# Single-residue swaps in a minibinder against a nucleoside phosphorylase

The target was pyrimidine/purine nucleoside phosphorylase from Polynucleobacter necessarius.

Target sequence: MPNGVRKSVGVVLSSTLRFDISTKEIMEVVDGTAFVSIKGAPEQECNAGQSWEVEKGGYFIIRAEQPLHYVCRFE

Starting binder sequence: MEEVFKVRAKLVSKKTLKRKLKKMKKNLGNLVEFELIGEKKNYLIYKIVLYPKGDTTVRFRPRLDENGDDDDDDGIPNVPAIDIEVEEN

Every structure and binding outcome here came from computation rather than experiment.

Round 1. Carrying R61Q, the binder was predicted to attach as firmly as the starting design, which remained the incumbent, or best design so far. In a binder loop, R61 had hydrogen-bonded to target S8 and rested against target F74. The shorter, uncharged glutamine made no lasting contact, suggesting that these interactions were dispensable.

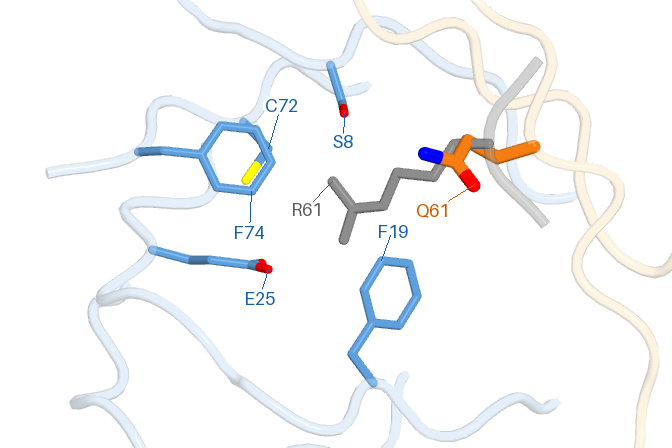
R61Q, with the old side chain in gray, the new one in orange, and target S8, F19, E25, C72 and F74 in blue. Each close-up shows one of several predicted models, with close polar atoms joined by dashes; the description keeps to bonds found in a majority of the models.

Round 2. The A81R variant performed on par with the incumbent in the prediction and was not kept. On binder strand 5, A81 had touched only target V12. Arginine also reached target L17, F19 and Y70, hydrogen-bonding to the last. The site evidently had room for a long side chain, but filling it brought no advantage.

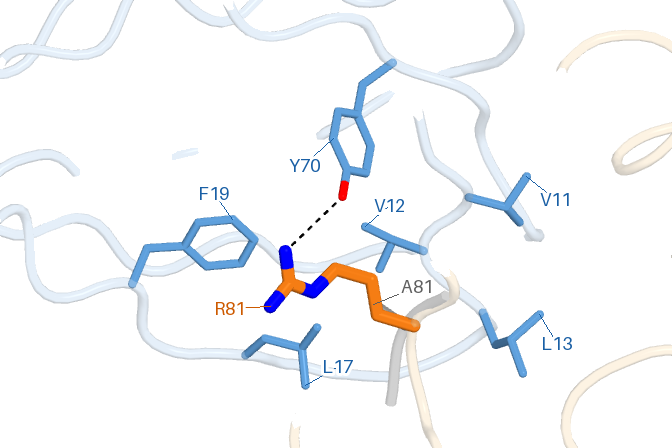
A81R among target V12, L17, F19 and Y70.

Round 3. When L64M was assessed, its computed binding matched that of the incumbent, which stayed. Binder loop residue L64 had only grazed target R18, and methionine found no stable partner. Exchanging one hydrophobic side chain for another probably mattered little so far out on the rim of the interface.

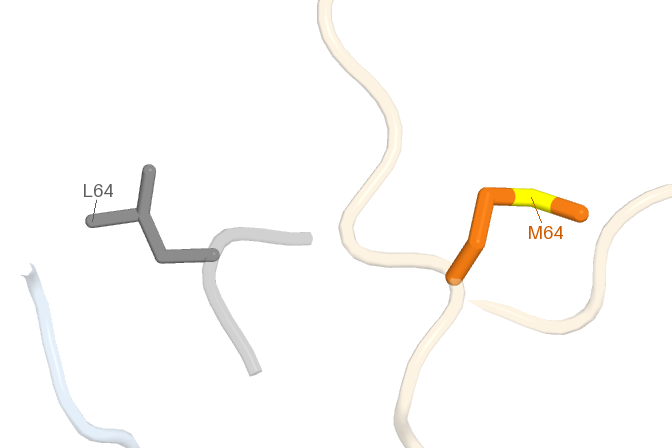
L64M, with the old binder laid onto the new pose and no target residue near enough to draw.

Round 4. The binder with P80L was a stronger predicted hit and became the incumbent. In the loop leading into strand 5, P80 had made a backbone hydrogen bond with target L13 and leaned on target L17. Leucine retained these, touched target S15 and hydrogen-bonded to it through the binder backbone, while binder R63 settled against target L17. Proline restricts the backbone and lacks an amide hydrogen, so its removal may have let the loop fit better.

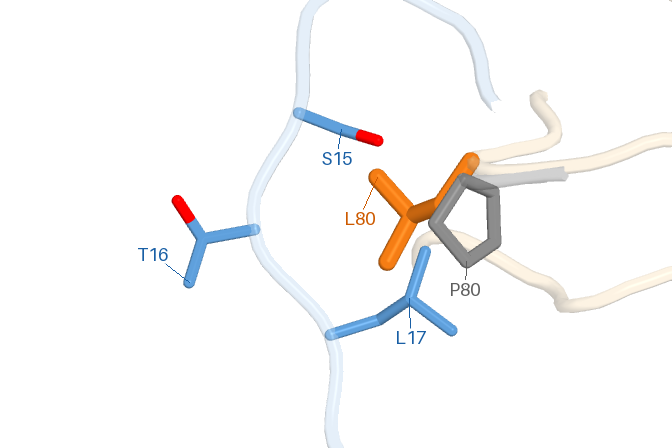
P80L beside target S15, T16 and L17.

Round 5. D83E did not move predicted binding and was set aside. On strand 5, D83 had hydrogen-bonded to target S8 and Y70. Glutamate, longer by one methylene, preserved those bonds and packed against the same residues, while binder E87 lost contact with target R6. Either acid appeared able to serve these target hydroxyl groups.

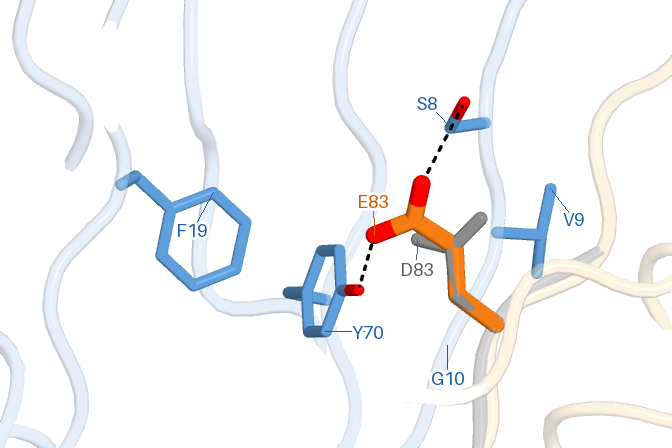
D83E with target S8, V9, G10, F19 and Y70.

Round 6. Once A81E was made, the modelled interaction stayed at the incumbent's level, so alanine remained. Glutamate exchanged this strand position's contact with target V12 for contacts with target F19 and Y70, including a hydrogen bond to Y70. Binder contacts around target L13 also rearranged. Since arginine had fared similarly, charge at position 81 seemed unimportant.

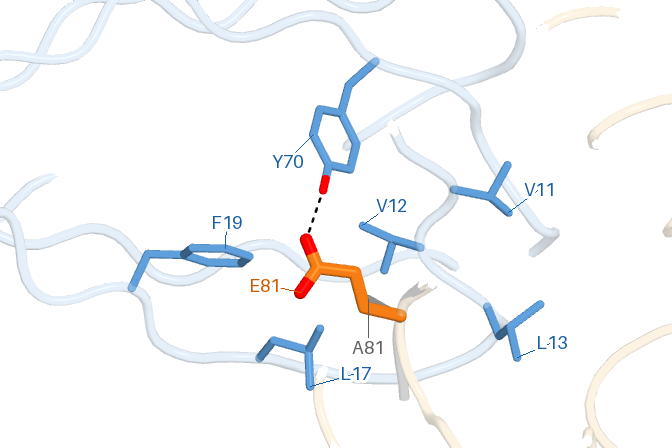
A81E among target V12, L17, F19 and Y70.

Round 7. Carrying L80D, the binder was expected to hold the target with equal firmness, and leucine was retained. Aspartate reproduced the loop's backbone hydrogen bonds to target L13 and S15 and its packing against target S15 and L17. Binder K10 also gained a hydrogen bond to the backbone of target S14. That a small acid could replace leucine suggested the gain in round 4 came from losing proline more than from adding hydrophobic surface.

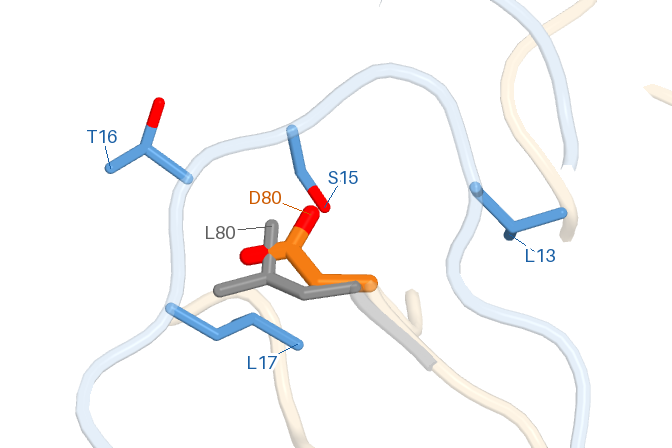
L80D beside target L13, S15, T16 and L17.

Round 8. The E88D variant was computed to perform level with the incumbent and was not adopted. At the end of strand 5, E88 had paired its backbone with target V5. Aspartate continued that pairing and extended it to target G4, but extra hydrogen bonding at this tip apparently added little.

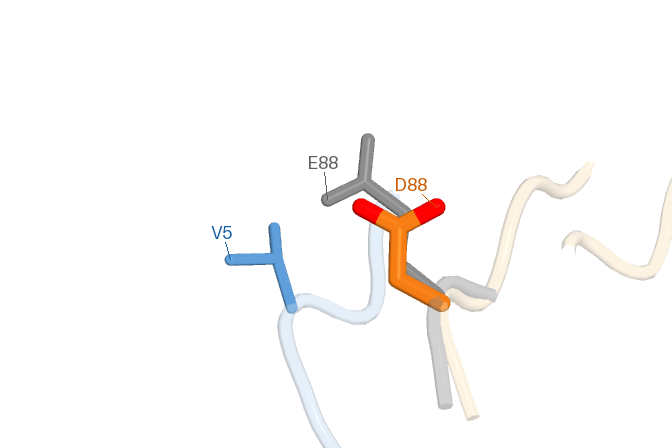
E88D next to target V5.

Round 9. On assessment, the K20I variant was predicted to bind as strongly as the incumbent, which stood. On binder helix 1, K20 had lain against target V11, D31, P67, L68 and H69, forming a salt bridge with D31 and a hydrogen bond to the P67 backbone. Isoleucine kept the packing without the polar bonds, implying that a nonpolar side chain was sufficient here.

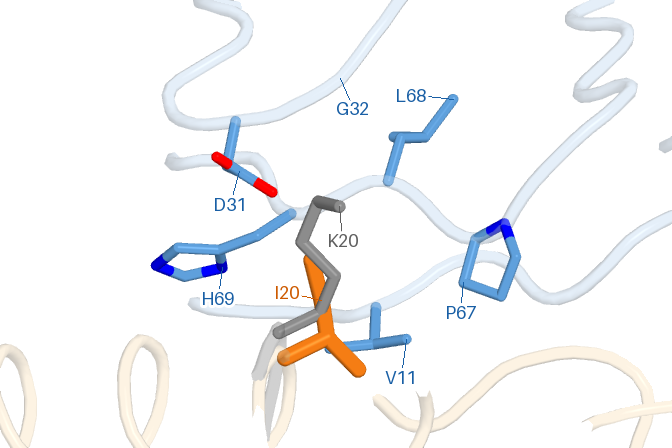
K20I facing target V11, D31, P67, L68 and H69.

Round 10. The binder with E87D was a comparable hit in the model and was not carried forward. On strand 5, both glutamate and aspartate lay against target R6. Shortening the side chain preserved the contact and the negative charge near that arginine, consistent with the unchanged result.

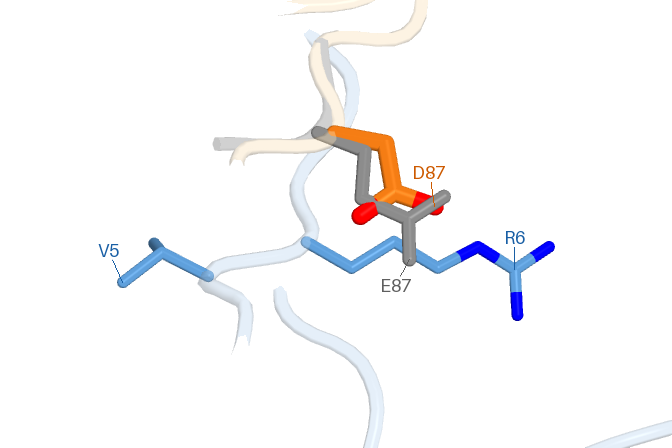
E87D alongside target V5 and R6.

Round 11. N89D made no clear difference to computed binding, leaving the incumbent in place. The binder's last residue, N89, had brushed target N3 and G4, whereas aspartate held no persistent contact. This position beyond strand 5 was probably too loosely engaged for an added charge to matter.

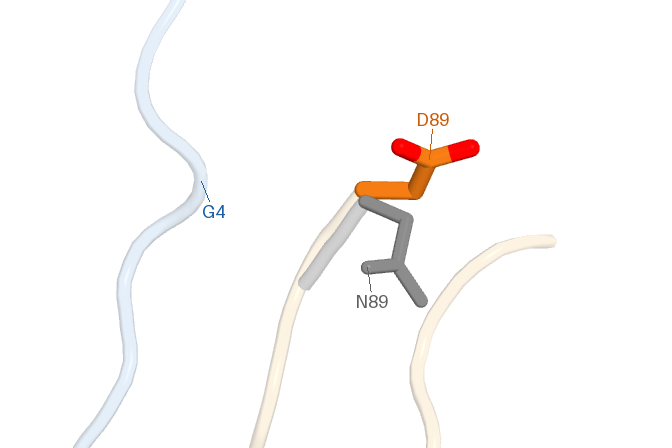
N89D near target G4.

Round 12. With E88M in place, the predicted interaction was preserved, and the incumbent was unchanged. Methionine made the same backbone hydrogen bond with target V5 as glutamate had, while binder R59 came close to the like-charged target R6. The strand's end appeared not to need an acidic side chain.

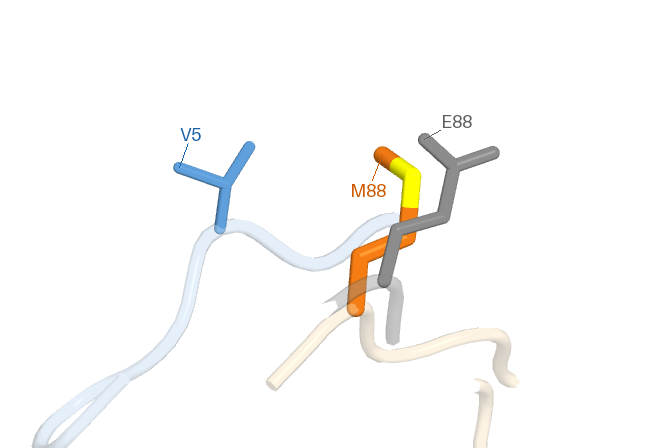
E88M next to target V5.

Round 13. Carrying I84Y, the binder was predicted to attach far less firmly, and the swap was rejected. In the middle of strand 5, I84 had paired its backbone with target V9. Tyrosine instead paired with and packed against target K7, and binder N27 gained a hydrogen bond to target H69. The change of partner suggested that the bulky ring did not fit and had pushed the strand out of register, meaning out of its original alignment with the target strand.

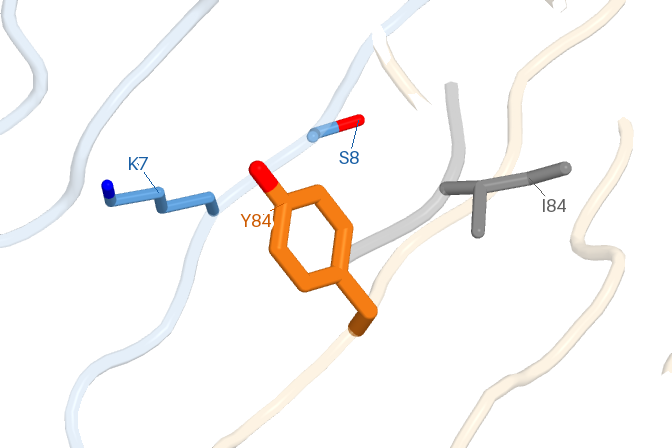
I84Y with target K7 and S8, the old binder laid onto the new pose.

Round 14. The E88H variant performed about as well as the incumbent in the calculation and was not retained. Histidine lost glutamate's backbone hydrogen bond with target V5 and only skimmed that residue. Together with the aspartate and methionine results, this indicated that the tip of strand 5 could loosen at little cost.

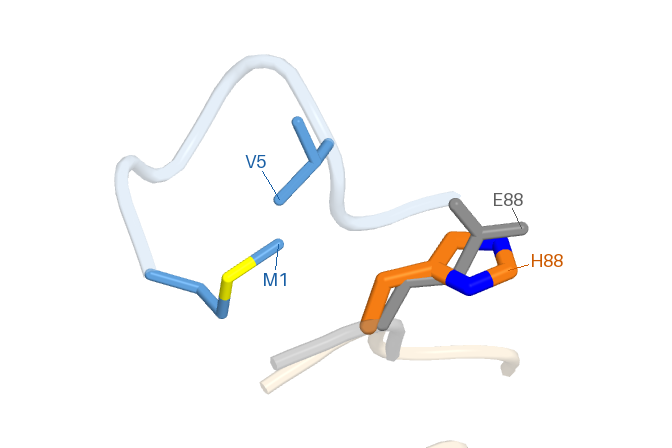
E88H near target M1 and V5.

Round 15. When K20L was assessed, it was predicted to bind more strongly, and this variant, still carrying P80L, became the incumbent. Leucine gave up lysine's salt bridge to target D31, hydrogen bond to target P67 and contact with target H69, but stayed against target V11, D31, P67 and L68. Binder K23 gained contact with target H69, and binder V86 with target K7. Because isoleucine had only tied, hydrophobicity alone could not explain the gain. Leucine's shape or its greater preference for helices may have contributed.

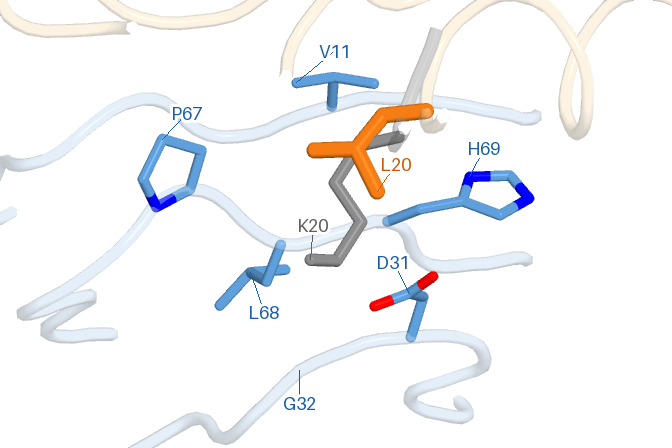
K20L facing target V11, D31, P67, L68 and H69.

Round 16. The binder with I82K was a weaker predicted hit than the incumbent and was dropped. Both residues made the strand 5 backbone hydrogen bond with target V11, so that contact did not explain the loss. Elsewhere, binder R63 left target L17, binder R61 engaged target E25 and F74, and binder R59 approached target R6. Replacing a strand-favoring hydrophobic residue with a charged one may have disturbed the surrounding packing.

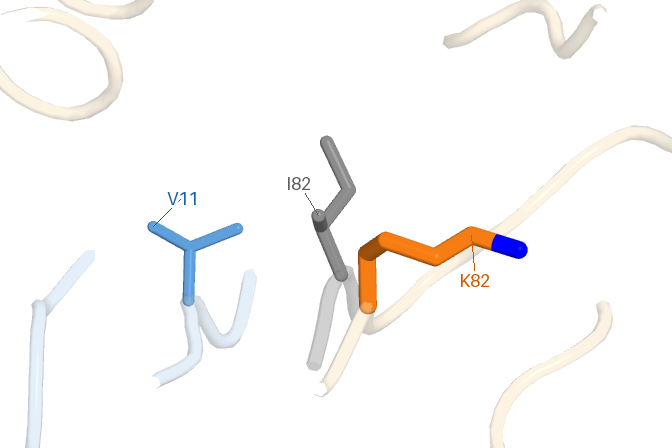
I82K opposite target V11.

Round 17. V86W left modelled binding essentially unmoved, so valine stayed. On strand 5, V86 had paired its backbone with target K7 and packed against it. Tryptophan did the same and spread onto target S8 and V9, while binder N27 lost its hydrogen bond to target K7. A large ring was accommodated here, with gains and losses perhaps cancelling.

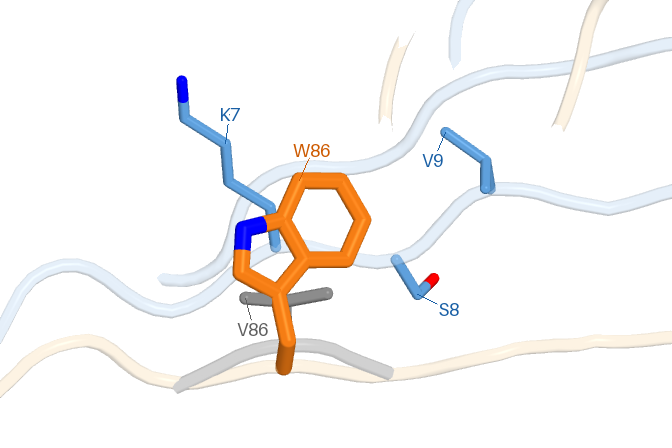
V86W along target K7, S8 and V9.

Round 18. After R19Y was made, the computed interaction remained as in the incumbent, which was kept. On helix 1, R19 had formed a salt bridge with target D31. Tyrosine hydrogen-bonded to that aspartate and rested against it, suggesting that a neutral donor could stand in for the positive charge.

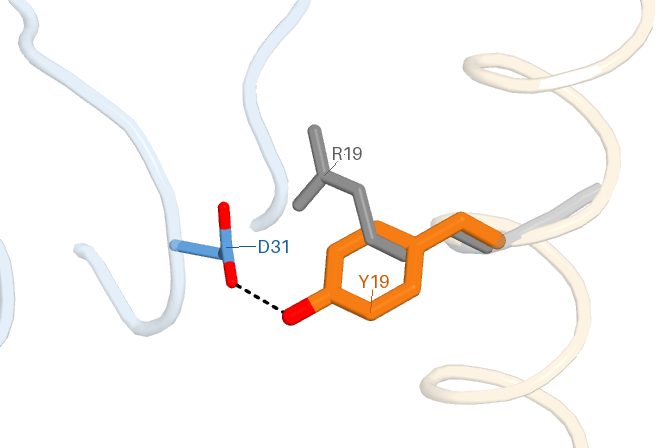
R19Y beside target D31.

Round 19. Carrying M24F, the binder was expected to attach less firmly, and methionine was retained. From helix 1, M24 had covered target V9, G10 and V11. Phenylalanine kept these contacts and reached target H69, but binder V86 no longer packed against target K7. The rigid ring may have fitted this surface less well than flexible methionine, despite touching more of it.

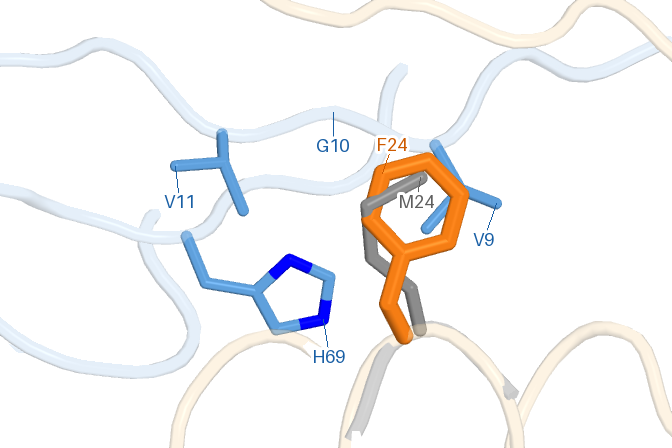
M24F over target V9, G10, V11 and H69.

The best design overall was the incumbent from round 15, combining P80L and K20L. It was predicted to bind far better than the starting design, and its interface was modelled with confidence.

Final binder sequence: MEEVFKVRAKLVSKKTLKRLLKKMKKNLGNLVEFELIGEKKNYLIYKIVLYPKGDTTVRFRPRLDENGDDDDDDGIPNVLAIDIEVEEN

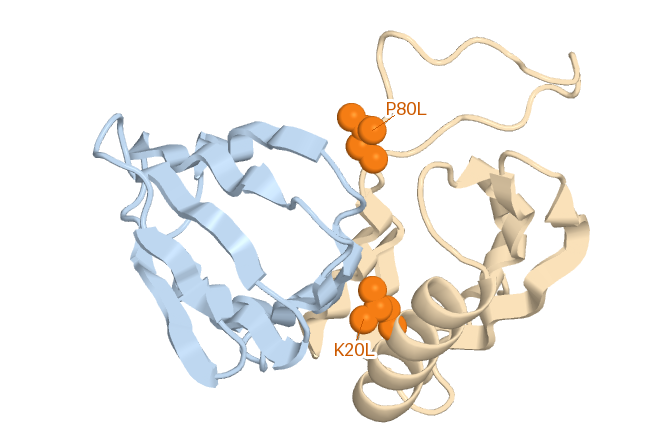
The final complex, with the target in pale blue, the binder in pale orange and the side chains changed by K20L and P80L as orange spheres.

Overall, the predictions favored a binder that paired a strand with the target's own and laid a helix alongside. Backbone hydrogen bonds joined binder L80, I82, I84 and V86 to target L13, V11, V9 and K7, respectively. Isoleucine was preferred to lysine at binder position 82 and strongly preferred to tyrosine at 84. At position 80, leucine beat proline and aspartate did about as well, pointing to a need for backbone freedom, although the hydrogen bond to target S15 was absent from the final model.

On the helix, the predictions favored leucine at binder position 20, against target V11, P67 and L68, and methionine over phenylalanine at 24. Polar contacts flanked this core: binder R19 and K23 met target D31, binder E85 met target R6, and either acid at binder position 83 met target S8 and Y70. Binder positions 19, 61, 64, 81 and 86 through 89 tolerated the swaps tried without benefiting, so added contacts alone were a poor guide. The choices to avoid, by these predictions, were proline at the strand's entrance, lysine at 82, and aromatic bulk at 24 or, above all, 84.